One glutamine lies at the heart of this mostly helical site, with side chains from both chains of the starting antibody packed around it. The target is a DUF2623 family protein from Burkholderiaceae, possibly just one domain of it.

Target sequence: MTQRTNMATTLFEVGFQAGLDADEAPDAFDMSRYKQHYVLGFVVGRSIVESGQRASRMAGAAMAGELGARYSLPLDLLLVELEFSLEQKEKVRSSYEKITEGAKNG

Starting antibody Fv: VH: EVQLQQSGGELAKPGASVKMSCKSSGYAFTDFLSHWAKQAAGAGLEWIGYIYPMDGNTAYNAAFKGKATLAADKSSSTAYMAAAALTSEDSAVYYCARITPFTPSYWGQGTTLTVSS VL: DVLMTQAPLTLPVSLGDQASISCRSSQALSYGQYGSFVEWYLQKPGQSPALLIYKASNRASGVPDRFSGSGSGTDFTLKISRVEAEDLGVYYCFQNLVTPFTFGGGTKLEIK

Co-folded model of the target and the binder:
């Protein structure tokens, strides 16, 4: 059971609904106007949609890592919020690091 | 305490437009989605859509696209629903609500719209 | 759109009876730690819908413990252990996962 403050829970909820509803993930500039817990909720909602669409929880984990990195979410915060197996968490981390290391090399 | 206070009942003629309001108190209006629902006399409930007051983003039930328009005024903590080109089929009680997936939802008292010639 | 199918449409009872209302969704509404995205409402004549249950099984504040919600996936149930007069009205299930959000058709709980 994830523990959060009332404000963090509220922002997460709205972000979560937005993530479920979005046709596409917005770019990092558009997302930068939102507070961290909204962005976290959005990424979780997108992960759920991706998992369902691909019938693969690993695909959802990959998307969570990719978007988390693009939106500059702290990796530790992302991993605490996601109730994933060790294999899924490793997929989140590797997908996240692929994006952050790509930015360094580019 | 969370409260949603809706505007008073409306009488309208076919073809007219109406705008009803939902004033919120007891919570941070801009942090929550504002939802709307319709219930015609003797009928069930039908979700219309939501607006996020912080950014103005909306989602609509396709059945209400072109009929309903949602808006929010952050300074007065008030959500609005407008309906145009009214017909007798638009006669209903309209509710605003704060619906959340993880915590209890709250509803306004309803605004009755009657469309008659 | 997610179809929410309630049964029965009308449920006649005697006071003190147990009542059971079912709701079936056309797609899954449960997602692991995030729970089940189903709410139950009671609407009495002339009143707005009153929340009874959220997240399929959590009673809202002030709701008596004779009300209980259960289920997961696509099958959800509301039970009333001992029906009282103030429990009469129309019960709706509601899913708040997939837009457009959708209500069941309602179950009228009434005295035999």
């Amino acid at each position: 059971m994830t523990q959060r403050t009332n404000m963090a829970t509220t922002l997460f909820e709205v972000g979560f609904q937005a993530g479920l509803d979005a046709d596409e993930a917005p770019d990092a500039f558009d997302m930068s106007r939102y507070k961290q817990h909204y962005v976290l909720g959005f990424v979780v909602g997108r992960s759920i949609v991706e998992s369902g669409q691909r019938a693969s929880r690993m695909a959802g984990a990959a998307m969570a890592g990719e978007l988390g990195a693009r939106y500059s979410l702290p990796l530790d915060l992302l991993l605490v919020e996601l109730e994933f197996s060790l294999e899924q968490k490793e997929k989140v981390r590797s997908s996240y690091e692929k994006i952050t290391e790509g930015a360094k090399n580019g | 305490e969370v409260q949603l206070q809706q505007s008073g009942g409306e009488l309208a003629k076919p073809g007219a437009s109406v705008k009803m309001s939902c004033k919120s108190s007891g919570y941070a209006f801009t942090d929550f989605l504002s939802h709307w629902a319709k219930q015609a006399a003797g009928a069930g409930l039908e979700w219309i859509g939501y607006i996020y007051p912080m950014d103005g983003n909306t989602a609509y039930n396709a059945a209400f696209k072109g009929k309903a328009t949602l808006a929010a005024d952050k300074s007065s903590s008030t959500a609005y629903m407008a309906a145009a080109a009214l017909t007798s089929e638009d006669s209903a009680v309209y509710y605003c609500a704060r619906i959340t997936p993880f915590t209890p939802s709250y509803w306004g008292q309803g605004t009755t719209l009657t469309v008659s010639s | 759109d997610v179809l929410m199918t309630q049964a029965p449409l009308t449920l006649p009872v005697s006071l003190g009876d147990q009542a059971s209302i079912s709701c079936r969704s056309s797609q899954a509404l449960s997602y692991g730690q995030y729970g089940s995205f189903v709410e139950w409402y009671l609407q009495k004549p002339g009143q707005s819908p009153a929340l009874l249950i959220y997240k399929a099984s959590n009673r809202a504040s002030g709701v008596p413990d004779r009300f209980s919600g259960s289920g997961s996936g696509t099958d959800f149930t509301l039970k009333i252990s001992r029906v009282e007069a103030e429990d009469l009205g129309v019960y709706y299930c509601f899913q708040n996962l997939v837009t457009p959000f959708t209500f069941g058709g309602g179950t009228k709980l009434e005295i035999k």

Every structure and outcome here is computed from a modelled interface, not measured. HC and LC mark the antibody's heavy and light chains, each numbered sequentially. Each round edits the parent, the best design so far.

Round 1 changes HC D to P at position 55 and F to L at position 102. HC D55 hydrogen-bonds to target Y34, and HC F102 rests against target F12, E13 and F16. What is your verdict: a help, a hindrance, or neither?

Result: A large predicted hindrance, so the parent stays. The complex cannot be modelled reliably, leaving no contacts to interpret. Proline may distort CDR-H2, but neither edit is tested alone.

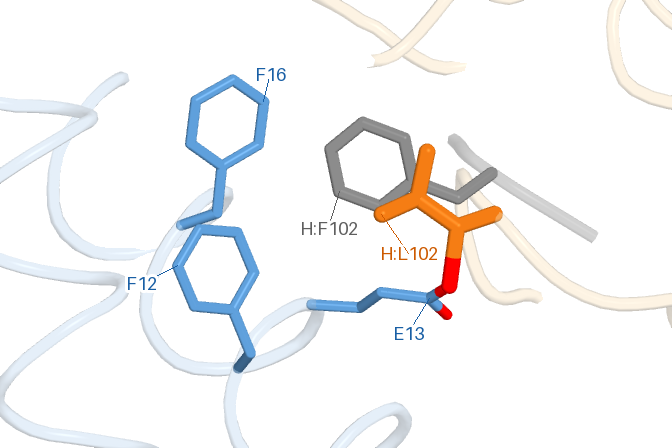
HC F to L at position 102 beside target F12, E13 and F16, with the old side chain gray, the new one orange and the target's residues blue. Each close-up shows one of several predicted models, with close polar atoms joined by dashes; a bond that most other predictions lack is treated as absent in the text.

Round 2 changes HC F to H at position 32, which touches target T10, and LC V to F at position 98, which has no stable contact. Will the target be bound less tightly in the model?

Result: No, more tightly, and both edits carry forward. HC H32 adds a hydrogen bond to target T10, LC F98 grazes target L20, and LC L97 reaches target F16. A polar ring plausibly suits threonine's hydroxyl, though either edit could be responsible.

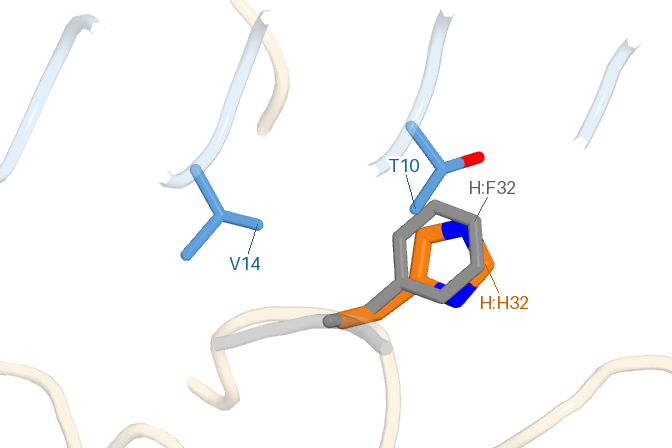
HC F to H at position 32, with target T10 and V14.

Round 3 changes HC Y to S at position 52, HC F to R at position 102, and LC T to N at position 99. The tyrosine covers target V14 and Y38, the phenylalanine meets target F12, E13 and F16, and the threonine hydrogen-bonds to target D21. What's the likely effect?

Result: Likely a large loss in binding, and all three are dropped. HC S52 and LC N99 scarcely reach the target. HC R102 forms a salt bridge with target E13, but placing charge beside two phenylalanines may cost more than it earns.

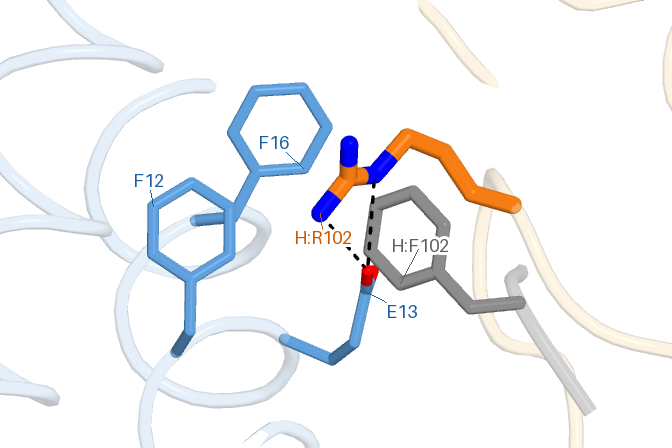
HC F to R at position 102, with target F12, E13 and F16.

Round 4 changes LC T to V at position 99, the hydrogen-bond partner of target D21. Would this make the binder better?

Result: Probably not; predicted binding looks unchanged, and threonine stays. The similarly shaped valine still touches target D21, suggesting that the hydrogen bond is dispensable.

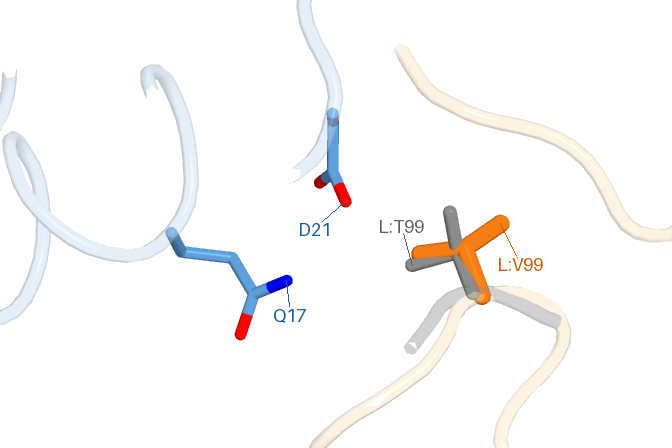
LC T to V at position 99, with target Q17 and D21.

Round 5 changes HC D to Y at position 31, Y to F at position 52, and D to F at position 55. The old residues contact target M7, V14 with Y38, and Y34, respectively. Statement: these edits would impair recognition. True?

Result: True, predicted recognition is greatly impaired, so the parent stands. HC Y31 adds target T10, but HC F52 loses target Y38 and HC F55 cannot hydrogen-bond to target Y34. Added bulk may fit this edge poorly, though no single edit can be blamed.

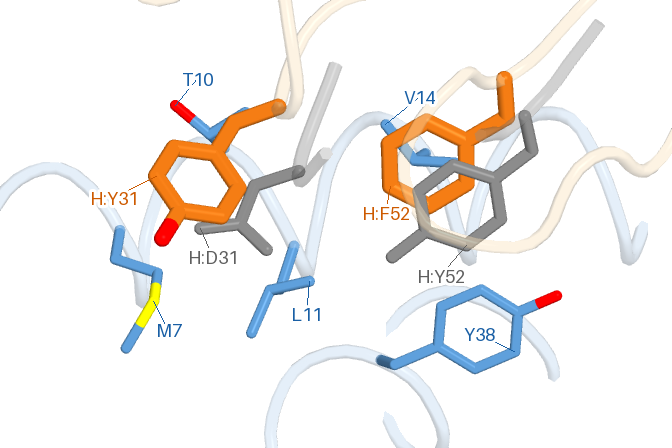
HC D to Y at position 31 and Y to F at position 52, with target M7, T10, V14 and Y38.

Round 6 changes HC Y to R at position 52, over target V14 and Y38, along with LC Y to W at position 34 and F to I at position 37. LC Y34 touches target F12 and V44 and hydrogen-bonds to the target E81 backbone, while LC F37 meets target F16. True or false: this would favor binding.

Result: False; it is predicted to disfavor binding and is discarded. HC R52 hydrogen-bonds to target Y38 but leaves V14. LC W34 reaches target I48, L82 and F84 but loses its backbone bond, and LC I37 falls away. The new contacts apparently fail to repay those lost.

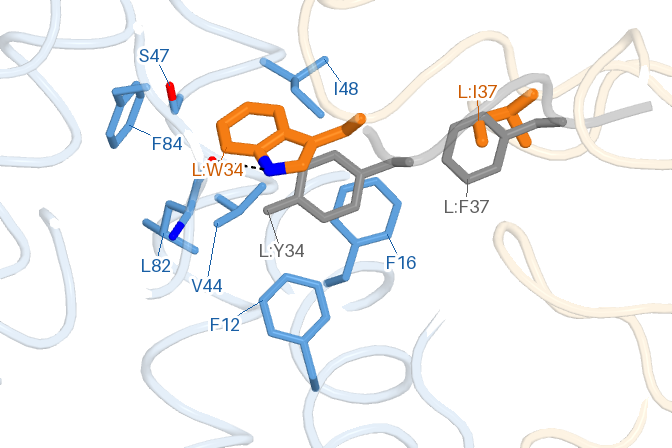
LC Y to W at position 34 and F to I at position 37, with target F12, F16, V44, I48, L82 and F84.

Round 7 changes HC Y to S at position 52, over target V14 and Y38, and HC P to K at position 101, which lacks a stable contact in this parent. A help, a hindrance, or neither?

Result: A predicted help, and both edits are kept. HC K101 lies against target E13 and F16, hydrogen-bonding to Q17 and, through its backbone, to E13. Lysine offers reach and a backbone NH that proline lacks, making it the likelier contributor. HC S52 only brushes target V14, while HC M54 takes up target Y38.

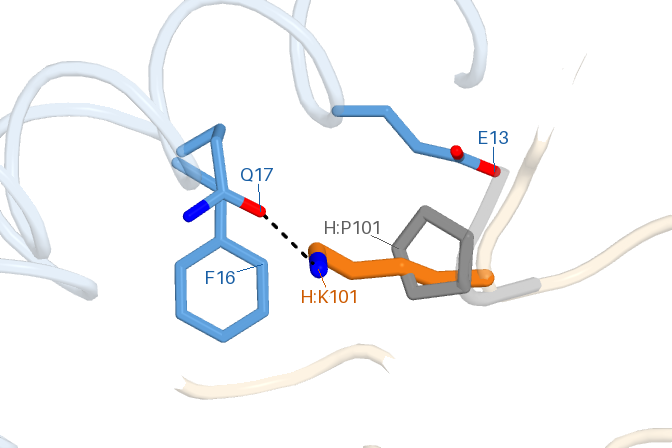
HC P to K at position 101, with target E13, F16 and Q17.

Round 8 changes HC H to I at position 32, HC Y to L at position 50, and LC Y to V at position 31. The histidine touches target T10, the HC tyrosine meets target Q17 and hydrogen-bonds to D21, and the LC tyrosine touches target I48. Will modelled binding be less tight?

Result: Yes, much less, so none is kept. HC I32 and LC V31 retain their partners, but HC L50 loses both, making it the leading suspect.

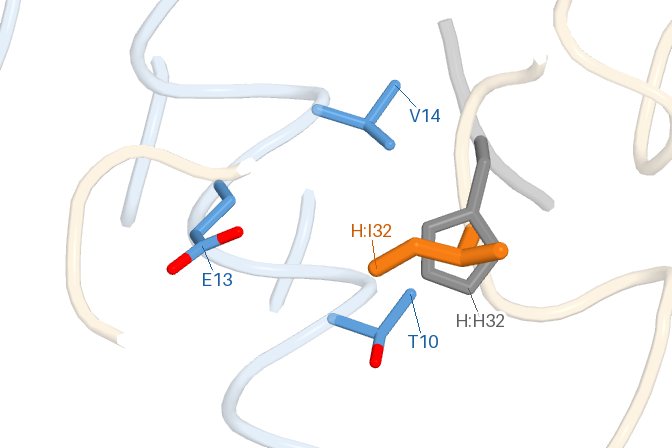
HC H to I at position 32, with target T10, E13 and V14.

Round 9 changes HC N to L at position 57, which makes no lasting contact, and LC F to N at position 37, which meets target F16. What's the likely effect?

Result: Likely a loss in binding, and the parent remains. HC L57 skims target Y38, and LC N37 loses target F16. As in round 6, the aromatic pairing seems hard to replace, although neither round isolates it.

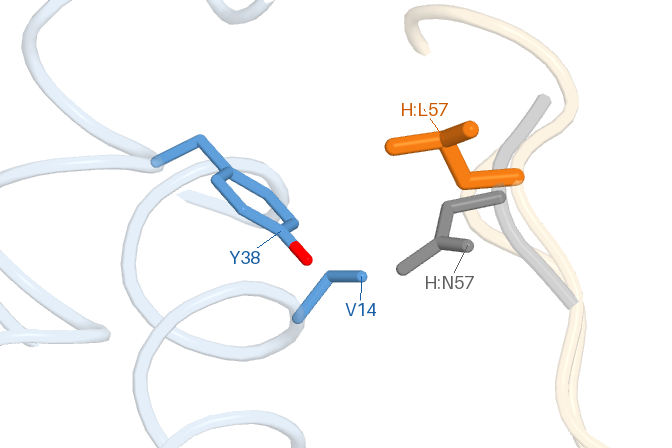
HC N to L at position 57, with target V14 and Y38 and the old binder laid onto the new pose.

Round 10 changes LC F to L at position 101, beside target Q17. Would this make the binder better?

Result: Probably not; the prediction looks unchanged, and phenylalanine stays. Leucine loses target Q17, perhaps tolerably because other residues still surround it.

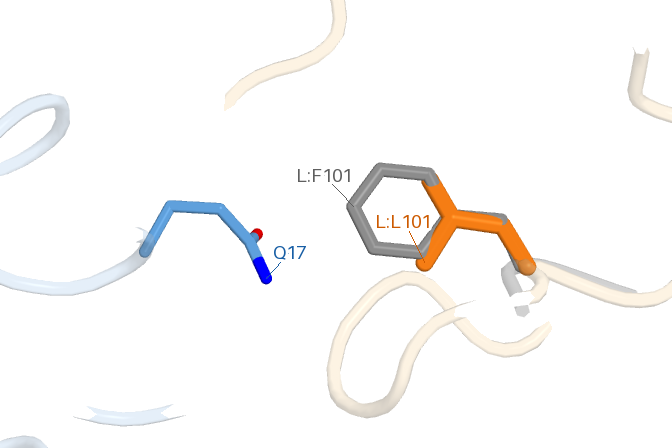
LC F to L at position 101, with target Q17.

Round 11 changes LC Q to K at position 33, which touches target E83 and hydrogen-bonds to the target E81 backbone. Statement: this would impair recognition. True?

Result: Not true; predicted recognition improves, and lysine carries forward. It forms a salt bridge with target E81 and backbone-involving hydrogen bonds with V80, E81 and E83. A long, positive side chain plausibly suits this acidic stretch.

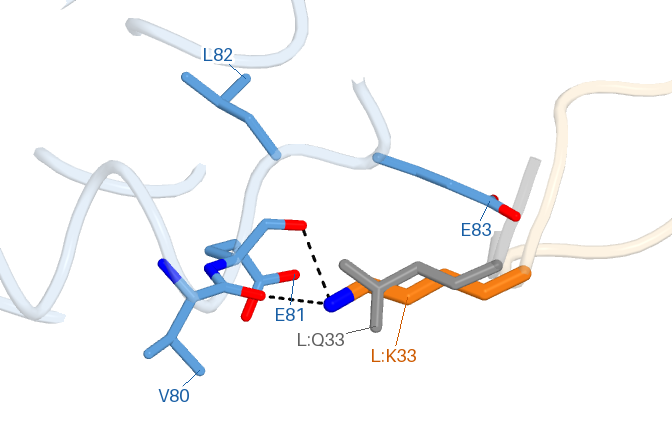
LC Q to K at position 33, with target V80, E81 and E83.

Round 12 changes HC K to H at position 101, against target E13, F16 and Q17, and LC K to Y at position 33, against target V80, E81 and E83. True or false: this would favor binding.

Result: False; the model disfavors it, so both lysines stay. HC H101 keeps the same partners, whereas LC Y33 rests on target E83 and F84 without the old polar bonds. That loss is the likelier cause.

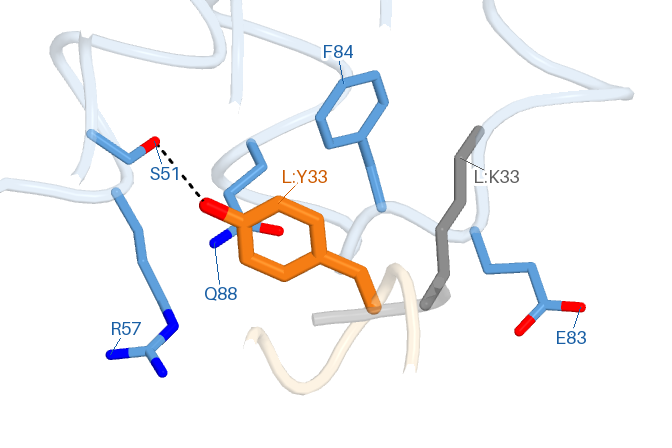
LC K to Y at position 33, with target E83 and F84 and the old binder laid onto the new pose.

Round 13 changes HC S to Y at position 52, LC Y to F at position 31, and LC G to K at position 32. The serine grazes target V14, the tyrosine touches target I48, and the glycine grazes target E83. A help, a hindrance, or neither?

Result: A predicted help, and all three enter the parent. HC Y52 again covers target V14 and Y38, LC F31 keeps target I48, and LC K32 lies against target E83, hydrogen-bonding through its backbone. Fuller packing may explain the gain, which comes even though LC K33 loses its salt bridge.

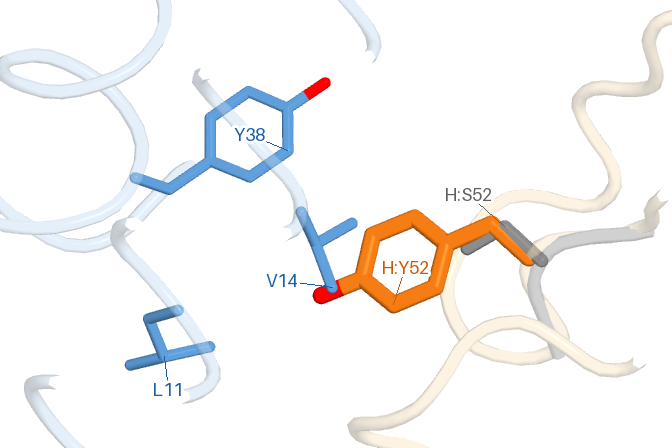
HC S to Y at position 52, with target L11, V14 and Y38.

Round 14 changes HC D to Q at position 31, HC I to N at position 99, and LC F to Y at position 101. The aspartate skims target M7, T10, L11 and V14, the isoleucine has no stable contact, and the phenylalanine meets target Q17. Will modelled binding be less tight?

Result: Yes, less tight, and the edits are dropped. HC Q31 touches target M7, HC N99 grazes target E13, and LC Y101 hydrogen-bonds to target Q17. These contacts do not explain the decline.

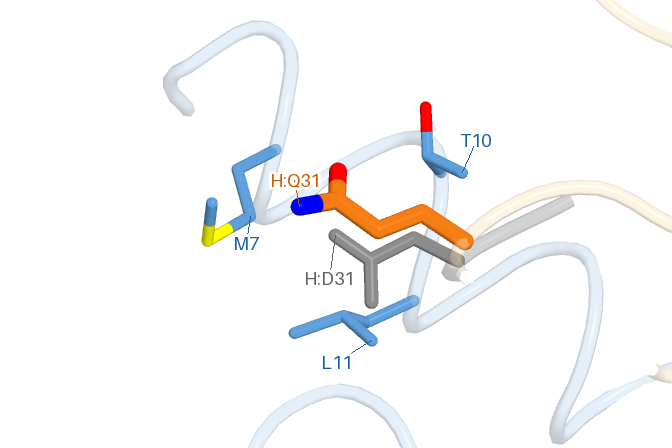
HC D to Q at position 31, with target M7, T10 and L11.

Round 15 changes HC T to Q at position 100, against target E13, and LC F to Y at position 31, against target I48. What's the likely effect?

Result: Likely no real change, so the parent stays. HC Q100 drifts from target E13 and LC Y31 keeps target I48, suggesting that either ring serves there.

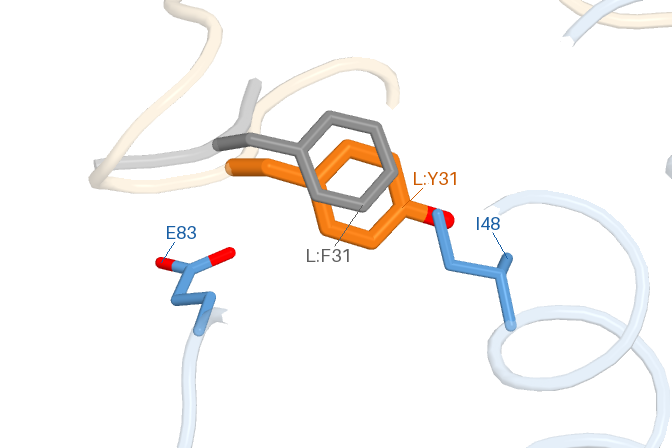
LC F to Y at position 31, with target I48 and E83.

Round 16 changes HC L to V at position 33, against target V14 and Q17, plus LC K to H at position 32 and K to N at position 33. Both lysines bond to target E83 through their backbones, and LC K33 also touches target E81. Would this make the binder better?

Result: Probably not; predicted binding looks far worse, and nothing is kept. HC V33 loses target Q17, LC H32 disengages, and LC N33 merely touches target E83. Shorter side chains and lost positive charge may both contribute.

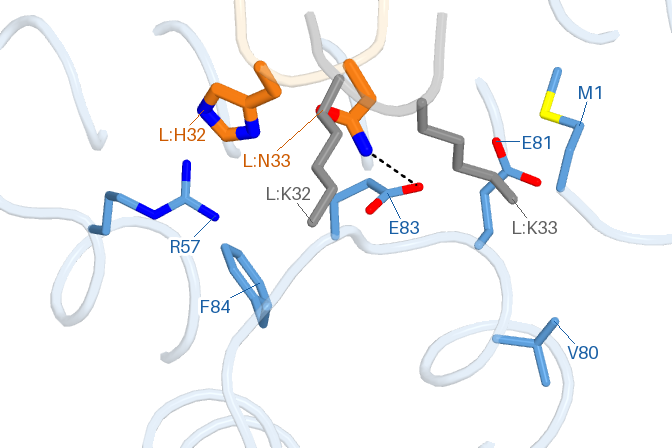
LC K to N at position 33 and K to H at position 32, with target V80, E81 and E83.

Round 17 changes HC M to F at position 54, against target Y34, and HC F to L at position 102, against target T9, F12 and E13. Statement: these edits would impair recognition. True?

Result: Not true; predicted recognition stays steady, and the parent is retained. HC F54 adds target R33, while HC L102 keeps target T9 and E13 but loses F12. Leucine's acceptability here points toward proline as the trouble in round 1, although the parents differ.

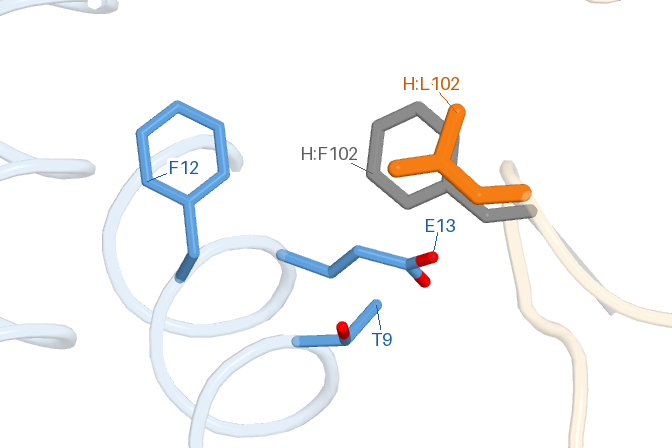
HC F to L at position 102, with target T9, F12 and E13.

The best design is the one from round 13, predicted to bind far better than the start, with a confidently modelled interface. It carries HC H32 and K101 and LC F31, K32, K33 and F98.

Final sequence: VH: EVQLQQSGGELAKPGASVKMSCKSSGYAFTDHLSHWAKQAAGAGLEWIGYIYPMDGNTAYNAAFKGKATLAADKSSSTAYMAAAALTSEDSAVYYCARITKFTPSYWGQGTTLTVSS VL: DVLMTQAPLTLPVSLGDQASISCRSSQALSFKKYGSFVEWYLQKPGQSPALLIYKASNRASGVPDRFSGSGSGTDFTLKISRVEAEDLGVYYCFQNLFTPFTFGGGTKLEIK

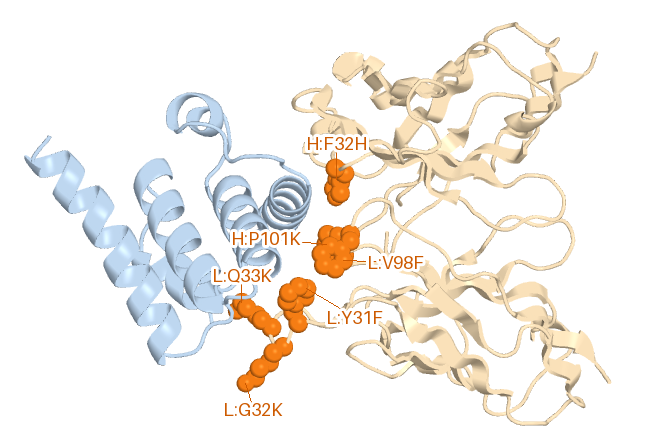
The whole final complex, with the target pale blue, the binder pale orange and side chains that differ from the start as orange spheres.

Along the target helix from T9 to D21, the predictions favor a polar ring at HC 32 for target T10, lysine at HC 101 across target E13, F16 and Q17, and a hydrophobic residue at HC 102. They favor keeping HC L33 and Y50 around target Q17, LC F37 at target F16, and HC Y52 and D55 toward target Y38 and Y34. Near target E81 and E83 they favor lysines at LC 32 and 33, flanked by aromatics at LC 31 and 34 for target I48 and V44.

LC 99 tolerates valine and LC 101 leucine. The predictions discourage proline or phenylalanine at HC 55, arginine at HC 102, and removing the rings at HC 50 or LC 37, though each warning comes from combined edits. The best-supported choice is lysine at LC 33, which improves predicted binding on its own.